# An antibody Fv against a ribosomal L7Ae/L30e/S12e/Gadd45 family protein

The covered surface of the target, a ribosomal L7Ae/L30e/S12e/Gadd45 family protein from Bacillota, ran from the ends of two helices, across neighbouring loops and strands, to another helix and the C-terminal tail. All structures and binding outcomes here were computed rather than measured.

Target sequence: MNDSLLPSIGLARKAGKLILGFDAVSTACKNGTAALVLLSEDLSPKSRKEIVRIAQQYEIRWFDAPFQMGDIDRLLHKRAGILAVSDEGFVRMFLKHLPAHEKEDQTI

Starting Fv: VH: QVQLQESGPGLVKPSETLSLTCSISGVSINWLLNSWIRQSPGKGLEWIGYINGLGSTNYNPSLKSRLTISVDTSKNQFSLKITSVTAADTAVYYCASGPRSNIDAYRYWGQGTPVTVSS VL: EIVLTQSPATLSVSPGGRASLSCRASQSVTDILSWYQQKPGQAPRLVIYGASSRATDISPRFSGSRSGTDFNLTISRMQSGDFAVYFCQQSLDLPLTFGQGTKLEIK

Residues are numbered sequentially along each chain, not by an antibody scheme. Antibody residues are marked heavy-chain or light-chain, and all others belong to the target. Each step tested one substitution on the running best.

## CDR-H2 and CDR-L3 at the Glu88–Lys96 helix

Step 1 changed heavy-chain tyrosine 50 to methionine, in CDR-H2, and the design ranked far lower. The tyrosine had rested against Glu88 and Arg92 and hydrogen-bonded to the arginine. Methionine offered neither a ring nor a hydroxyl, but the complex could not be modelled reliably, so the cause remained uncertain.

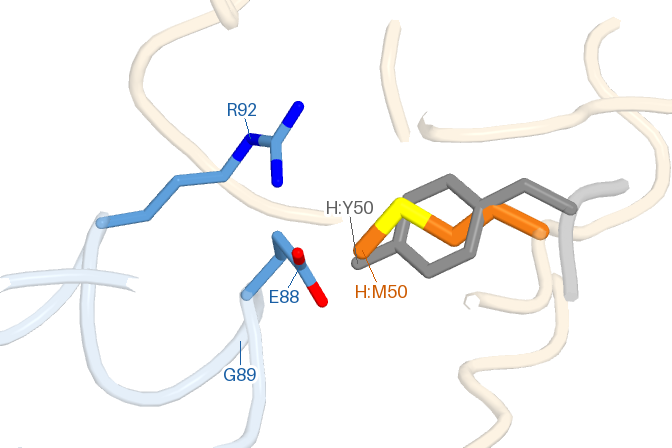
Heavy-chain tyrosine 50 to methionine near Glu88 and Arg92, with the old side chain gray, the new one orange and target residues blue. Each close-up shows one of several predicted models, with close polar atoms joined by dashes; the text follows the consensus of the predictions, so the two can differ.

In step 2, light-chain leucine 92 to lysine, in CDR-L3, ranked far below the running best. The leucine had lain against Lys96. A positive charge beside that lysine was plausibly repelled, although no dependable binding geometry emerged to confirm it.

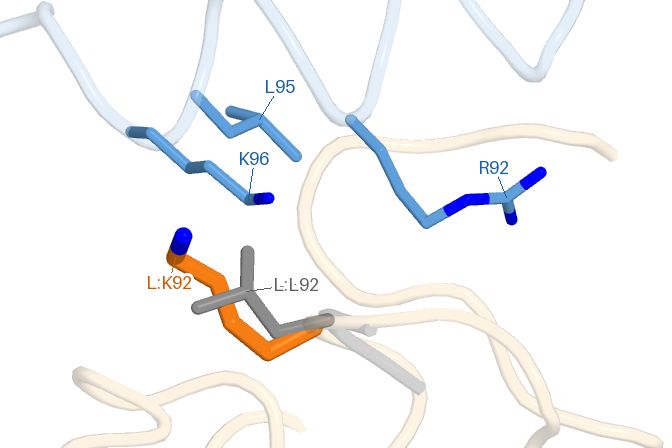
Light-chain leucine 92 to lysine, laid onto the earlier design's pose, with Arg92, Leu95 and Lys96.

## The heavy-chain loops

Step 3, heavy-chain tryptophan 31 to phenylalanine in CDR-H1, ranked higher and became the running best. Both rings covered Lys30, Asn31, Gly32 and Tyr58, where two target helices ended. The smaller ring may have sat more comfortably there, but the unchanged partners did not explain the gain.

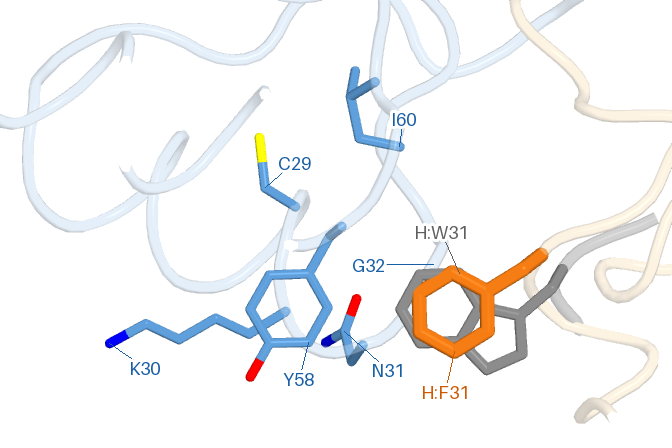
Heavy-chain tryptophan 31 to phenylalanine beside Lys30, Asn31, Gly32 and Tyr58.

With heavy-chain serine 101 to alanine, in CDR-H3, step 4 ranked lower. The serine had hydrogen-bonded to the backbone of Ala35 and Arg61. Alanine touched Ile60 and Arg61 and bonded to Arg61 through its own backbone, but the Ala35 bond was gone, and heavy-chain Phe31 lost touch with Lys30. In this setting the hydroxyl seemed to help anchor the loop.

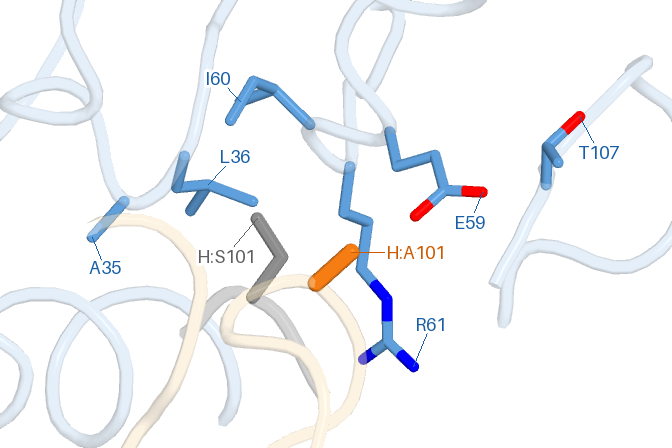
Heavy-chain serine 101 to alanine among Ala35, Leu36, Ile60 and Arg61.

Step 5 took heavy-chain tyrosine 50 to arginine and ranked lower. The hydrogen bond to Arg92 disappeared, and the new side chain only grazed Glu88. Heavy-chain Ile103 gained contact with Glu88, while light-chain Asp93 switched its salt bridge from Lys96 to Arg92. A positive charge so near Arg92 may have been unwelcome, even with a glutamate close by.

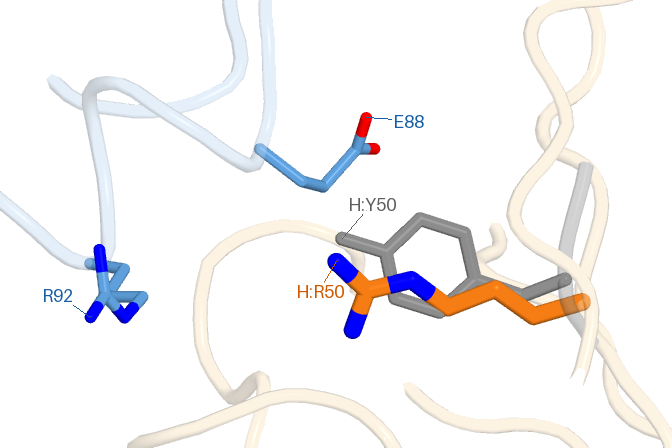
Heavy-chain tyrosine 50 to arginine beside Glu88 and Arg92.

Heavy-chain leucine 33 to phenylalanine, in CDR-H1, left step 6 ranking far lower. Either side chain touched Glu88, but the surroundings shifted. Heavy-chain Tyr50 gained contact with Glu88 and a bond to the Gly89 backbone, and heavy-chain Asn52 bonded to the Ser86 backbone. Meanwhile heavy-chain Phe31 came away from Lys30 and Tyr58, and heavy-chain Ser101 lost its Ala35 bond. The larger ring probably pushed the loops out of their fit.

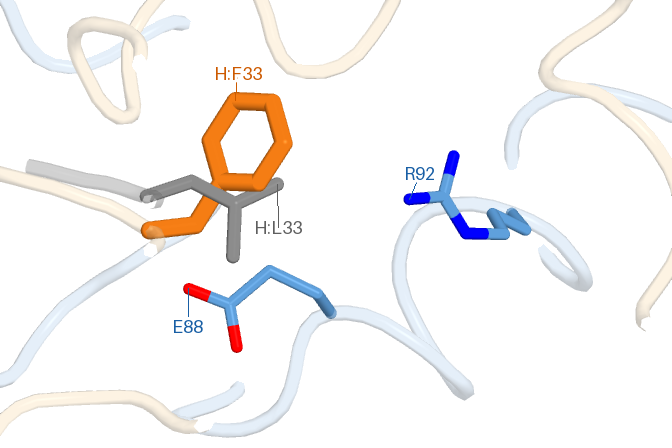
Heavy-chain leucine 33 to phenylalanine near Glu88 and Arg92.

## CDR-L3 and the CDR-H1 rim

Step 7 changed light-chain serine 91 to glycine, in CDR-L3; it ranked higher and was carried forward. The residue hydrogen-bonded to Arg92 through its backbone both before and after, so that bond needed no side chain. Heavy-chain Asn102 newly touched Arg61, hinting that the extra room or flexibility had let CDR-H3 settle differently.

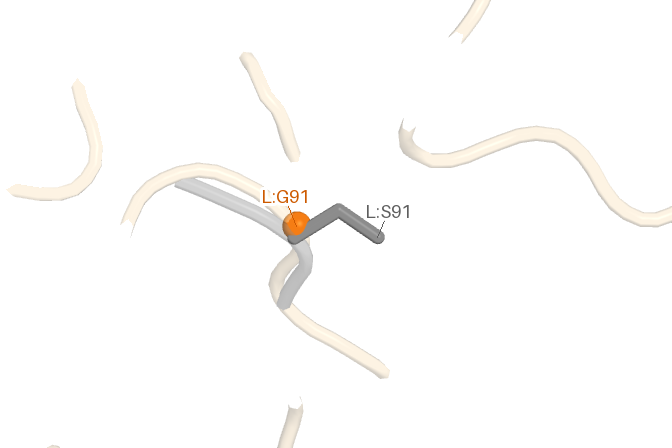
Light-chain serine 91 to glycine, with no target residue close enough to be drawn.

Step 8, heavy-chain asparagine 30 to aspartate in CDR-H1, ranked lower. Both residues only brushed Asn31 and Gly32, so the added charge found no partner. Heavy-chain Asn102 gained a hydrogen bond to Arg61, and the contacts gave no clear reason for the decline.

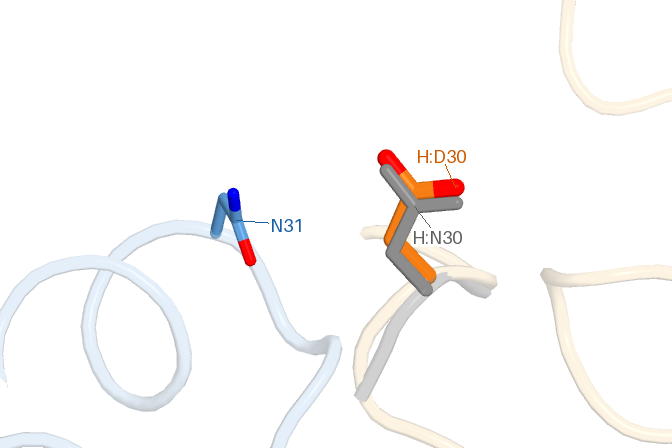
Heavy-chain asparagine 30 to aspartate near Asn31.

The ranking held about level in step 9, light-chain aspartate 93 to asparagine in CDR-L3, and the aspartate stayed. A salt bridge with Lys96 became a hydrogen bond to the same residue. A neutral polar partner apparently served this lysine about as well as a charged one.

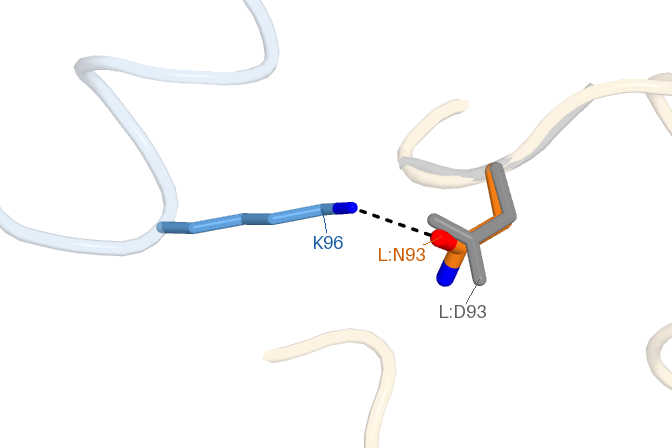
Light-chain aspartate 93 to asparagine beside Lys96.

## Between the Gly32 loop and the Arg92 helix

In step 10, heavy-chain isoleucine 103 to proline, in CDR-H3, ranked higher and gave a new running best. Isoleucine had contacted Val91, Arg92 and Leu95, while proline kept only Arg92 and Leu95. Heavy-chain Asn52 and Arg100 now pressed against Glu88. Heavy-chain Tyr50 stopped packing against Arg92, and heavy-chain Ser101 gave up its bonds to the Ala35 and Arg61 backbone. Proline restricts a backbone, and it may have held the loop in a shape better suited to Glu88.

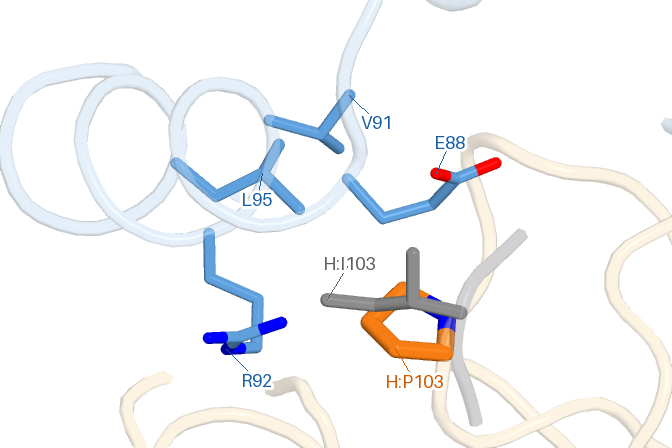
Heavy-chain isoleucine 103 to proline beside Glu88, Val91, Arg92 and Leu95.

Step 11 changed heavy-chain phenylalanine 31 to valine, which ranked far lower. The ring had spanned Lys30, Asn31, Gly32 and Tyr58, whereas valine scarcely reached Gly32. Taken with step 3, this suggested that the patch needed the reach and flat face of an aromatic ring, with phenylalanine large enough.

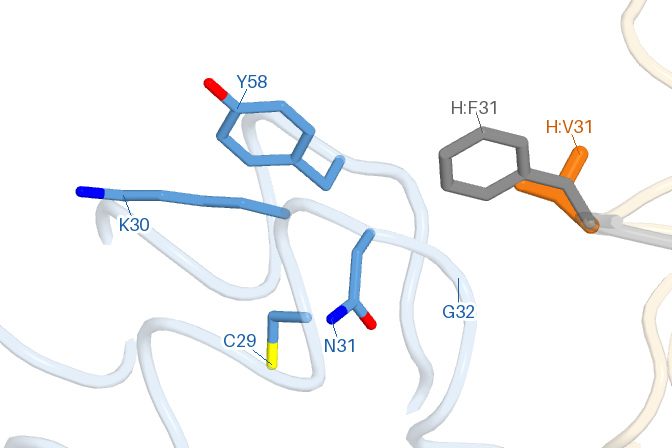
Heavy-chain phenylalanine 31 to valine near Lys30, Asn31, Gly32 and Tyr58.

Heavy-chain tyrosine 50 to aspartate, step 12, ranked about the same and was not kept. Aspartate made no lasting target contact, giving up both the packing against Glu88 and the bond to Arg92, and heavy-chain Ser56 lost its bond to Asp87. The tyrosine's contacts therefore seemed dispensable in this design. A negative charge near Arg92 may have compensated, but methionine and arginine had been tested in earlier backgrounds, which limited the comparison.

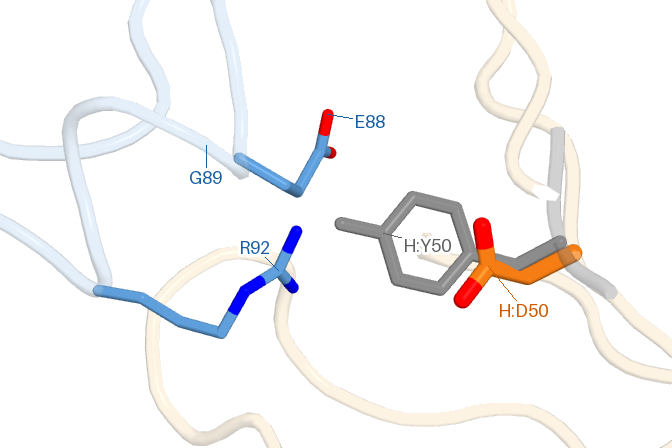
Heavy-chain tyrosine 50 to aspartate near Glu88, Gly89 and Arg92.

Step 13 ranked lower with light-chain leucine 94 to tyrosine, in CDR-L3. Both side chains lay against Arg92. With the ring present, light-chain Asp93 formed a salt bridge to Arg92, while heavy-chain Tyr50 lost its hydrogen bond to it. The added bulk may have nudged the arginine into a less favorable position.

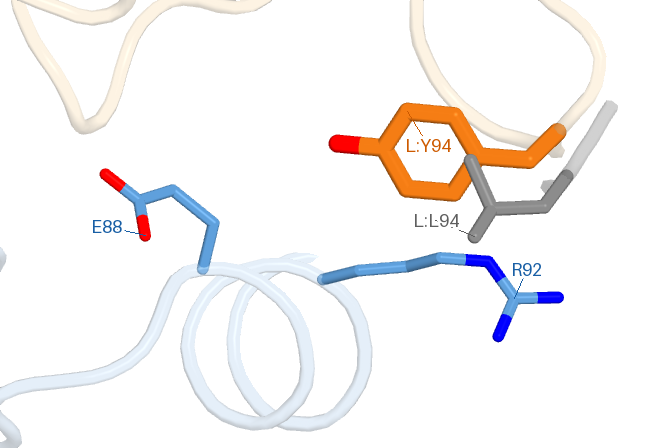
Light-chain leucine 94 to tyrosine beside Glu88 and Arg92.

In step 14, heavy-chain arginine 100 to phenylalanine, in CDR-H3, ranked far lower. The arginine had hydrogen-bonded to the backbone of Gly32, Thr33 and Ser86, touched Ala35 and Glu88, and formed a salt bridge with Glu88. The variant yielded no trustworthy model of the complex. A pocket lined with backbone oxygens and a carboxylate suits a positively charged hydrogen-bond donor, and a phenyl ring presumably left it unsatisfied.

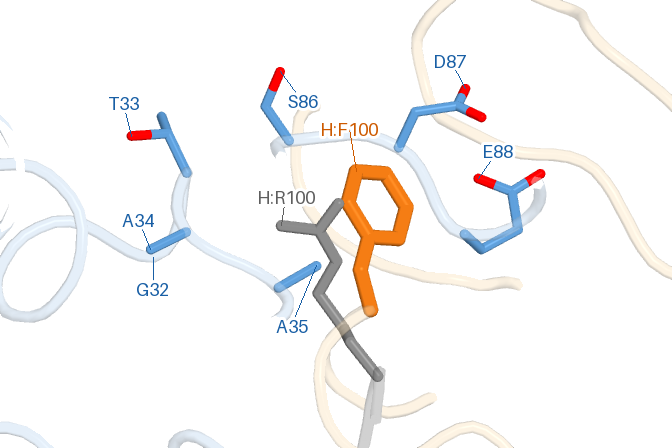
Heavy-chain arginine 100 to phenylalanine among Gly32, Thr33, Ala35, Ser86 and Glu88.

Step 15 returned to heavy-chain serine 101 to alanine, which ranked higher and joined the running best. Alanine preserved the contact with Arg61 and the bond made through its own backbone, and it added contact with Leu36. Unlike in step 4, the serine hydroxyl had no target bond to lose, having shed those when heavy-chain Pro103 came in. A methyl group beside a leucine probably fitted better than an idle polar group, so the value of this substitution appeared to depend on the surrounding loop.

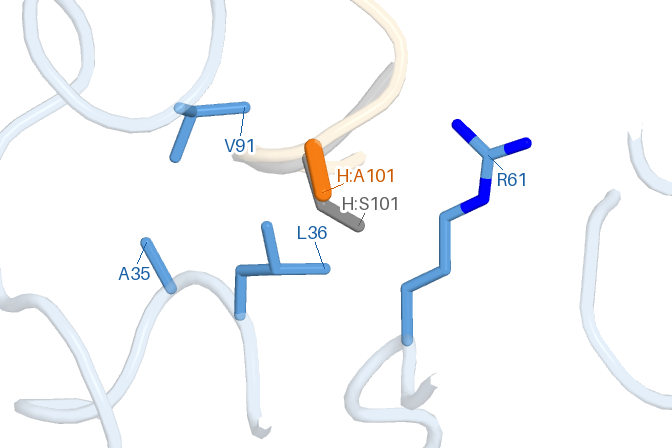
Heavy-chain serine 101 to alanine among Ala35, Leu36, Arg61 and Val91.

## CDR-L1 and CDR-L2

Step 16, light-chain isoleucine 32 to leucine in CDR-L1, made no real difference to the ranking, and isoleucine remained. Each isomer rested on Leu95, suggesting that this hydrophobic contact was indifferent to where the side chain branched.

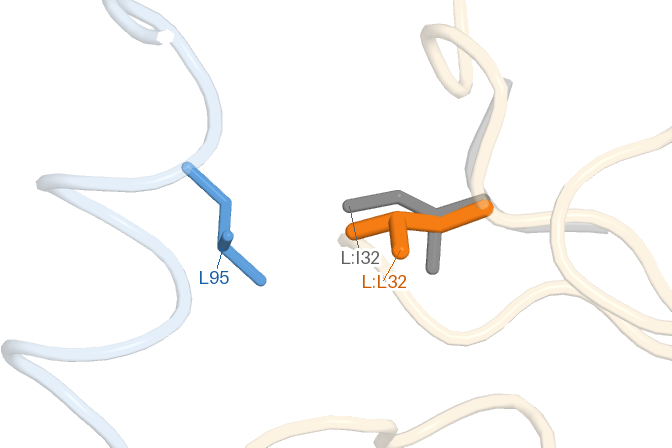
Light-chain isoleucine 32 to leucine against Leu95.

Light-chain serine 53 to histidine, in CDR-L2, ranked level with the running best in step 17 and was not adopted. Serine had made no stable target contact, while histidine reached Glu102. A touch on the target's polar, probably mobile tail seemed to add little.

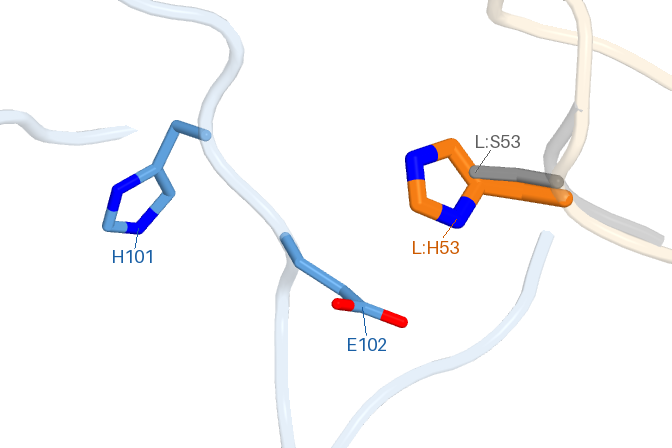
Light-chain serine 53 to histidine near His101 and Glu102.

## The interface as a whole

The overall best was the design from step 15, carrying heavy-chain Phe31, Ala101 and Pro103 and light-chain Gly91. It ranked far higher than the starting Fv, and its interface was predicted with confidence.

Final Fv: VH: QVQLQESGPGLVKPSETLSLTCSISGVSINFLLNSWIRQSPGKGLEWIGYINGLGSTNYNPSLKSRLTISVDTSKNQFSLKITSVTAADTAVYYCASGPRANPDAYRYWGQGTPVTVSS VL: EIVLTQSPATLSVSPGGRASLSCRASQSVTDILSWYQQKPGQAPRLVIYGASSRATDISPRFSGSRSGTDFNLTISRMQSGDFAVYFCQQGLDLPLTFGQGTKLEIK

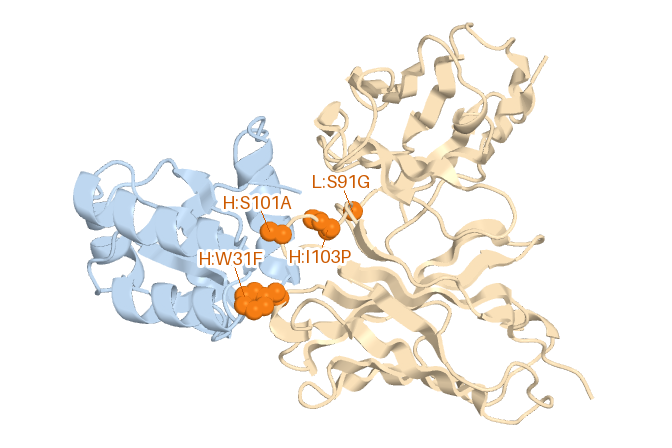
The whole final complex, with the target pale blue, the binder pale orange and the side chains that differ from the start as orange spheres.

The predictions favored an interface anchored by arginine at heavy-chain 100, facing Glu88 and the backbone of Gly32, Thr33 and Ser86, and by an aromatic ring at heavy-chain 31, preferably phenylalanine, over Lys30 to Gly32 and Tyr58. They also favored proline at heavy-chain 103 and glycine at light-chain 91, perhaps for loop shape. Alanine at heavy-chain 101, against Leu36 and Arg61, was preferred only in the later design, where the serine hydroxyl had lost its partners.

Along the Glu88–Lys96 helix, the predictions preferred leucine to an aromatic ring at heavy-chain 33 and light-chain 94, and to lysine at light-chain 92. They accepted isoleucine or leucine at light-chain 32, aspartate or asparagine at light-chain 93, and tyrosine or aspartate, but not methionine, at heavy-chain 50. They argued against new positive charges near Arg92 and Lys96, aspartate at heavy-chain 30, a short side chain at heavy-chain 31, and a nonpolar ring in the pocket that held heavy-chain Arg100.